# Mutations in a minibinder against a polyketide cyclase

The target was a polyketide cyclase from Pseudomonadota.

Target sequence: MQVEHSVLVNAAPERLFSLYADVSNWNRWDPDTKASSIGGPFQAGTRGSLTPTKGNTVPMLLTSVVSDRSFTVEVRIPLFRMVFEHELLPMEEATKVIHRVTFSGALAFLLGRVIGSQLNKGLPVTLAKLKASAEA

Starting binder sequence: DDDDDLDEEEFDELLEEVEELMEEAVEEYQDGRSEEFAAKLARIYRRIEEALRKASDPEDRDEVIARFSERFSDIFRKLFFFGQ

Predicted starting complex, target first:
Amino acid sequence: MQVEHSVLVNAAPERLFSLYADVSNWNRWDPDTKASSIGGPFQAGTRGSLTPTKGNTVPMLLTSVVSDRSFTVEVRIPLFRMVFEHELLPMEEATKVIHRVTFSGALAFLLGRVIGSQLNKGLPVTLAKLKASAEA
Amino acid sequence: DDDDDLDEEEFDELLEEVEELMEEAVEEYQDGRSEEFAAKLARIYRRIEEALRKASDPEDRDEVIARFSERFSDIFRKLFFFGQ
């Protein structure tokens, strides 16, 4: 089960990646994040926390970071796992930004539907704000 | 007979039971009672899975899942609401 959205941004992948790597300021472009932090460098294996605008703080794990290209975050609770992928694809005069979430676990059939519905409404807004931030 | 299918009263009772369990799970999570939270999620899963076993075809199972999803969206929004 997966949700995916994309936007074209008139900015270099390096510019967009700098916004991703600035974890404590994700709330400047992601209206669904209240606070976010990591306990080390922006690289695979670093653990952190994510506080949504609504809901409770959850731990997160950076599972992949490829400079100027992508990063991936994993969030786990009992019986339910989410993988948040962020890709930057260089185009001739723009960068294609892809945000994708994959759900798994015994409760994914229900929680994936509930959270996936939220993400289908929220991701286009977040991507539009990320675009505005990168182009400013 | 309706032994193989959920009737509306049975389904409504299940929805209420699971809703109460989910509200308890939210409180347990917010209080940092992680073992109780995990046990509650497991109980919720078992109750829903029992209801899905009574659904006679894939369309009925999809309807059961959709009704739980709709009923619980606000409860899970208190616990988990994600952007990226």

All structures and outcomes described here were computed rather than measured, and remain unverified predictions.

## 1. L41->I

After L41->I, the predicted affinity was much lower. In helix 2, the binder's L41 had rested against target P78 and L107, whereas this candidate could not be placed reliably on the target. Isoleucine branches closer to the backbone and may have fitted that hydrophobic patch poorly. The starting design remained the parent sequence.

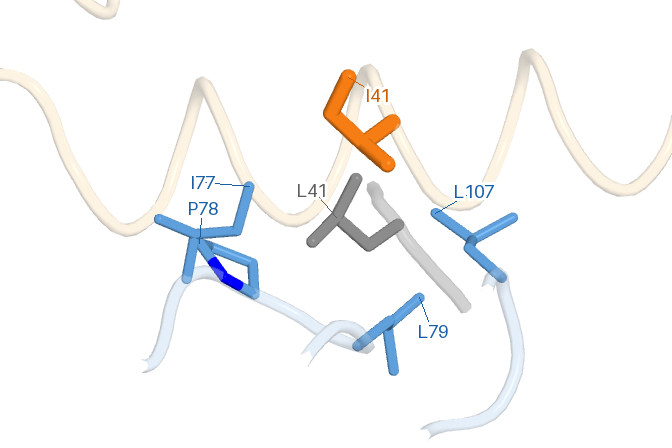
L41->I near target P78 and L107, with the old side chain gray, the new one orange and target residues blue. Each close-up shows one of several predicted models, with close polar atoms joined by dashes; the description keeps to bonds found in a majority of the models.

## 2. Q30->E, S73->R and Q84->I

Engineered into the parent sequence, Q30->E, S73->R and Q84->I preserved predicted binding. Binder position 30 still touched target N56, and position 73 still grazed target V114. At the binder's C-terminus, isoleucine exchanged contacts with target F84, H86 and H99 for others with W26 and D30, possibly an even trade. The mutations were not retained.

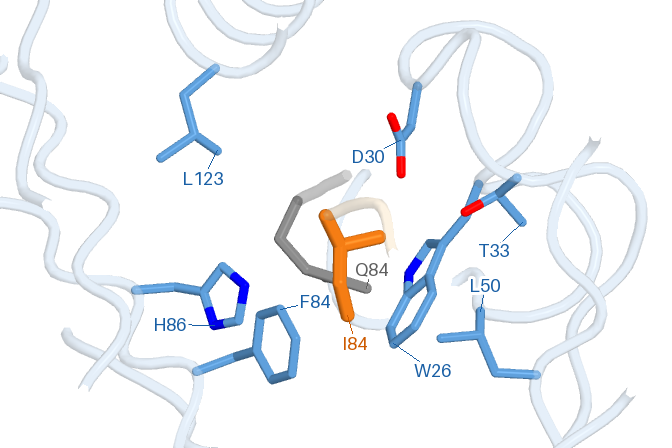
Q84->I among target W26, D30, F84 and H86.

## 3. F81->L

F81->L appeared to impair modelled binding. In the binder's C-terminal loop, F81 had lain against target D32, K54 and Q118. Leucine no longer reached D32, and binder Q84 lost its backbone hydrogen bond to target H99. The larger, flat ring may have helped to seat the loop.

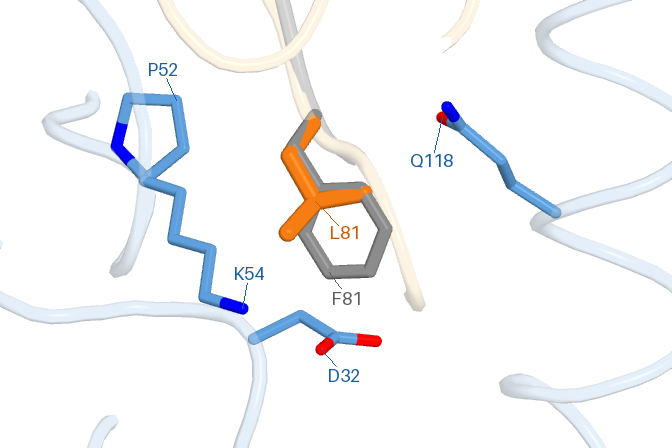
F81->L beside target D32, K54 and Q118.

## 4. L41->F

For the L41->F candidate, binding was expected to be much weaker than the parent's. No dependable binding position emerged. Since both isoleucine and the bulkier phenylalanine fared badly, the patch at target P78 and L107 probably required leucine's shape as well as its hydrophobicity.

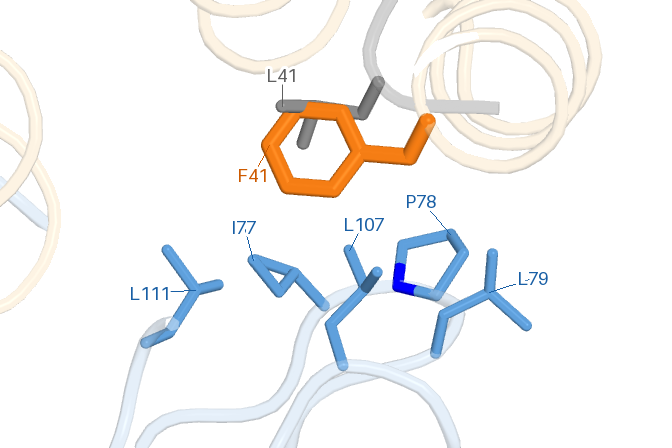
L41->F near target P78, L107 and L111.

## 5. L41->F, L52->F and R77->K

The candidate carrying L41->F, L52->F and R77->K was predicted to bind far worse. In the parent, L52 had touched target F109 and R77 had skimmed target K54, G55 and Q118, but the new complex was too uncertain to interpret. L41->F alone could account for the loss, so the other mutations could not be judged.

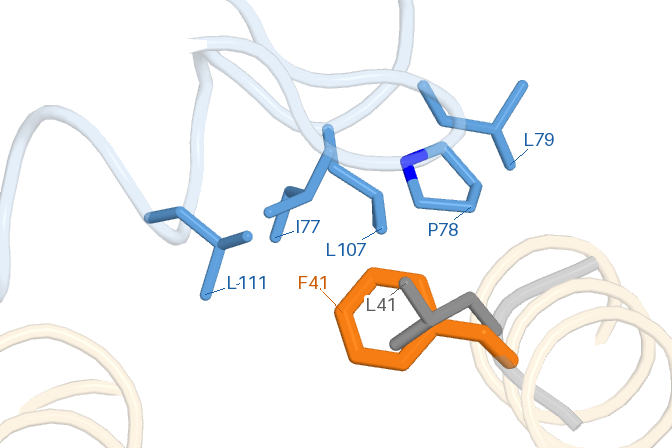
L41->F near target P78 and L107, with the candidate laid onto the parent's pose.

## 6. S69->A, R77->L and Q84->I

After S69->A, R77->L and Q84->I, the computed affinity was higher. In binder helix 3, A69 kept the contact with target R113, while L77 settled against target V114 and Q118, where arginine had made little contact. Binder I84 gave up hydrogen bonds to target H86 and H99 and nestled among W26, D30, L50 and F84. Added nonpolar contact plausibly helped, although this candidate isolated no single mutation. It became the parent sequence.

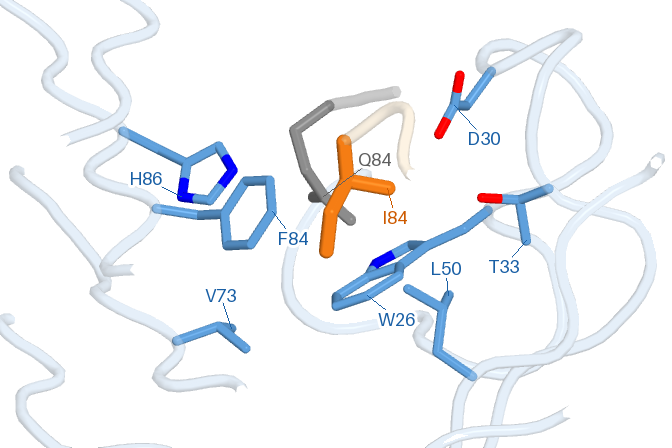
Q84->I among target W26, D30, L50 and F84.

## 7. F37->Y, L41->P and I65->H

Introduced together, F37->Y, L41->P and I65->H greatly loosened predicted binding. Binder F37 and L41 had covered target I77 and P78, and I65 had met target F109 and R113. The candidate could not be positioned with confidence. Proline may have distorted helix 2, but the two more polar replacements could also have contributed.

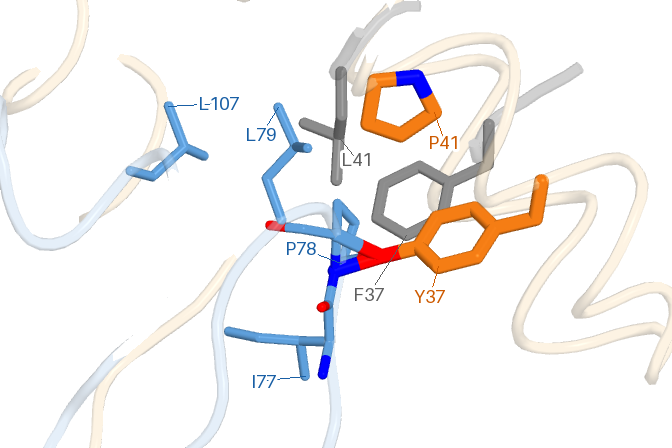
L41->P and F37->Y near target I77, P78 and L107.

## 8. I65->L

I65->L appeared to weaken binding in the model. Leucine in helix 3 still met target F109 and R113, and binder D62 gained a salt bridge to R113. However, binder L79 lost its backbone hydrogen bonds to target N56, suggesting that the altered branching shifted the helix unfavorably.

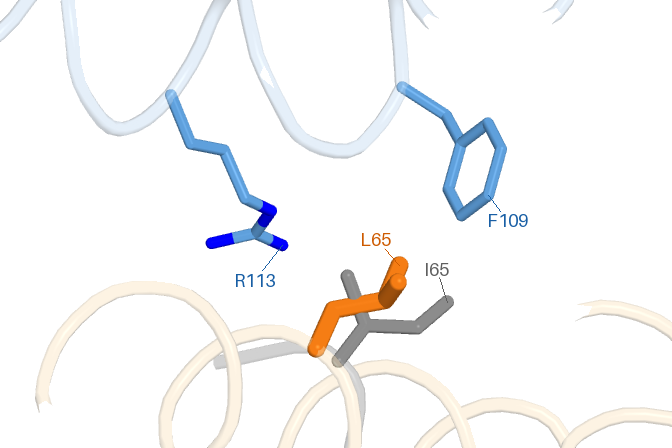
I65->L against target F109 and R113.

## 9. G83->N

For the G83->N candidate, binding was expected to be on par with the parent's. The loop glycine had only brushed the target, whereas asparagine formed hydrogen bonds to target D32 and T126 and touched L119. The cost of removing water from the amide, or of losing glycine's backbone freedom, may have offset these gains. Glycine was kept.

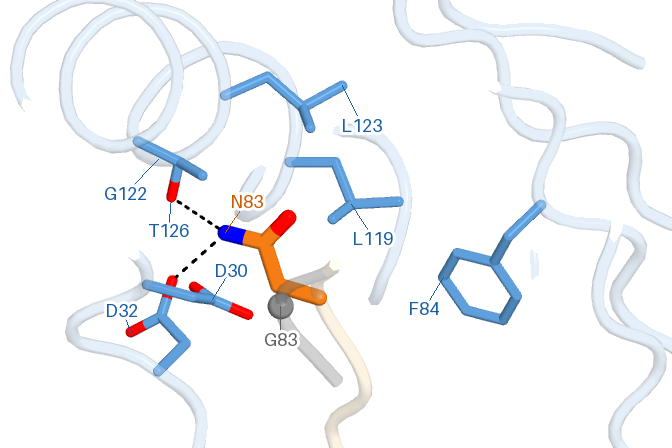
G83->N near target D32, L119 and T126.

## 10. L52->K

The L52->K candidate was predicted to bind about as well as the parent. Lysine in helix 2 maintained the contact with target F109, presumably through its hydrocarbon stem. Elsewhere, binder F76 gained target I77, while hydrogen bonds to target T57 and N56 were lost. The parent sequence was unchanged.

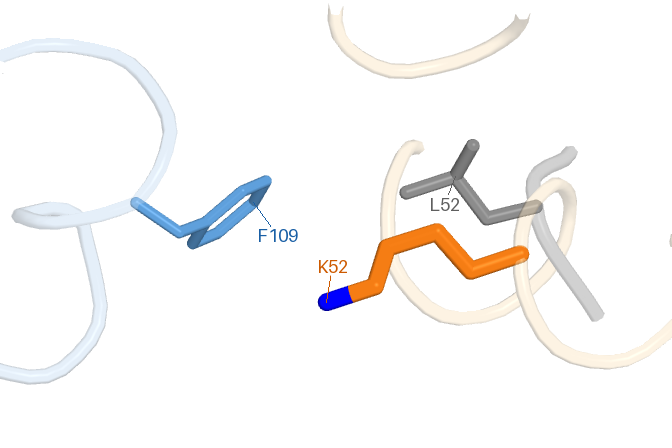
L52->K beside target F109.

## 11. I84->Q

After the reversion I84->Q, the predicted affinity was about the same. Glutamine still touched target W26 and F84, lost L50, and formed hydrogen bonds with D30, H86 and H99. Polar and nonpolar contacts thus seemed interchangeable here, pointing to S69->A, R77->L or both as the source of candidate 6's gain. Isoleucine stayed.

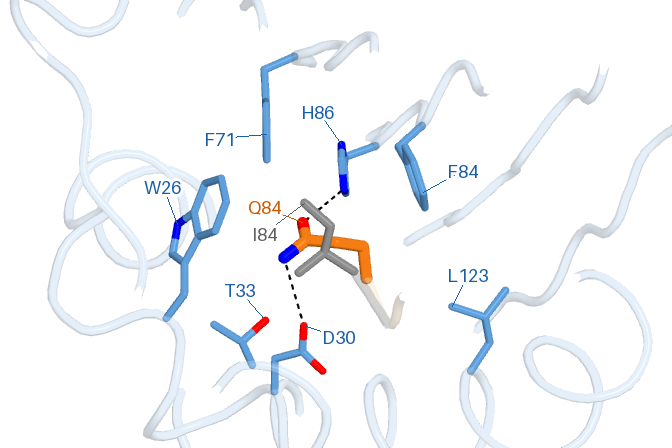
I84->Q among target W26, D30, F84 and H86.

## 12. I84->Y

Engineered into the parent sequence, I84->Y loosened modelled binding. Tyrosine lost isoleucine's contacts with target W26 and D30 and only skimmed L50 and F84. Binder F80 also parted from target V58. The ring was probably too large for the site and displaced the loop.

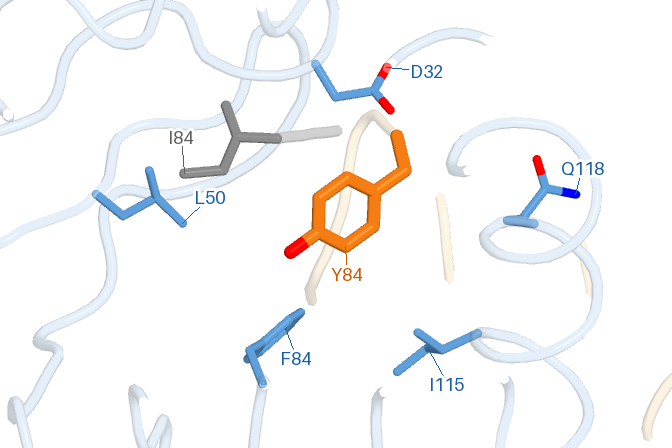
I84->Y near target L50 and F84, with the parent binder laid onto the new pose.

## 13. Y45->L

Y45->L appeared to improve predicted binding. Leucine in helix 2 met the same target residues as tyrosine, A106, L107 and F109, and may have suited this nonpolar patch better. Elsewhere, binder D62, F76 and F82 gained interactions with target R113, I77 and Q118, respectively, although hydrogen bonds to target T57 and N56 were lost. The mutation was carried forward.

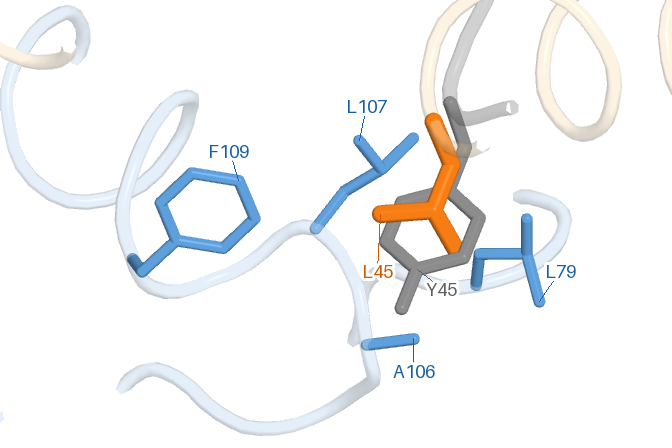
Y45->L against target A106, L107 and F109.

## 14. A66->V, F72->Y and F82->Y

With A66->V, F72->Y and F82->Y, binding was expected to be far weaker than the parent's. In binder helix 3, V66 reached target R113, but Y72 lost phenylalanine's hold on target L110. In the loop, Y82 stayed in the pocket lined by target L50, V58, V75, M82 and F84, but lost the backbone hydrogen bond to Q118. Hydroxyl groups in nonpolar surroundings may have been costly, though no mutation was tested alone.

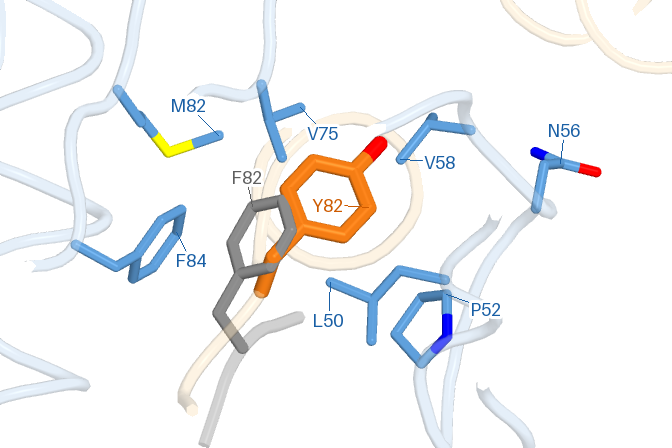
F82->Y among target L50, V58, V75, M82 and F84.

## 15. L52->K

Made in the current parent, the L52->K candidate was predicted to bind worse. Lysine again touched target F109, and the contacts did not explain the loss. Only Y45->L distinguished this candidate from candidate 10, so tolerance of lysine may have depended on binder position 45, which also met F109.

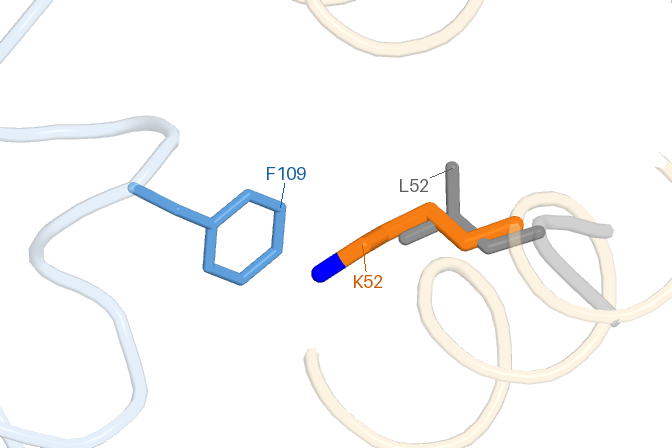
L52->K next to target F109.

## 16. F82->V

After F82->V, the computed affinity was higher. Valine kept target L50 and F84 but relinquished V58, V75, M82 and Q118. Binder F80 now reached target M82, and binder K78 and L79 gained backbone hydrogen bonds to target N56, although other contacts lapsed, including binder L77's with target V114. The smaller side chain may have let the loop settle more favorably. The mutation was retained.

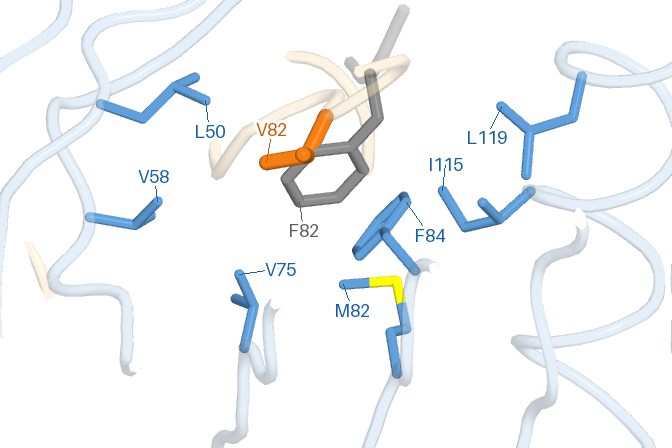
F82->V among target L50, V58, M82 and F84.

## Final design and target preferences

Candidate 16 was the best overall, combining Y45->L, S69->A, R77->L, F82->V and Q84->I. It was predicted to bind far better than the starting design, through a confidently modelled interface.

Final binder sequence: DDDDDLDEEEFDELLEEVEELMEEAVEEYQDGRSEEFAAKLARILRRIEEALRKASDPEDRDEVIARFAERFSDIFLKLFFVGI

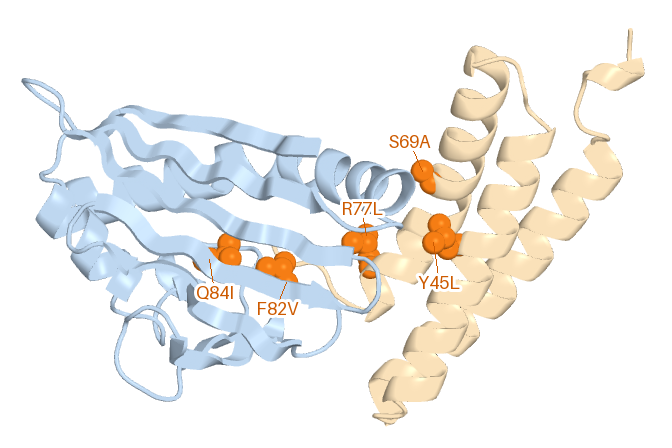
The final complex, with the target pale blue, the binder pale orange and side chains that differ from the start as orange spheres.

The predictions favored a hydrophobic helical face with closely matched shapes. On the binder, this meant leucine at 41 against target I77, P78 and L107, leucines at 45 and 52 around target F109, and isoleucine at 65 beside target F109 and R113. Binder A69 and L77 seemed favorable but were never separated. Binder F37, F68, F72, F76 and F80 supplied further nonpolar contact and D62 paired with target R113, though none was varied alone.

Toward the binder's C-terminus, the preferred design had backbone hydrogen bonds from 78 and 79 to target N56, phenylalanine at 81, the compact valine at 82, and isoleucine at 84, where glutamine had done about as well. Extra hydrogen bonds from 83 brought no predicted benefit.

The predictions argued most strongly against replacing binder L41, and also against leucine at 65 or 81, tyrosine at 84, and lysine at 52 alongside L45. Tyrosines at 72 and 82 were suspect, but only as part of a combined change.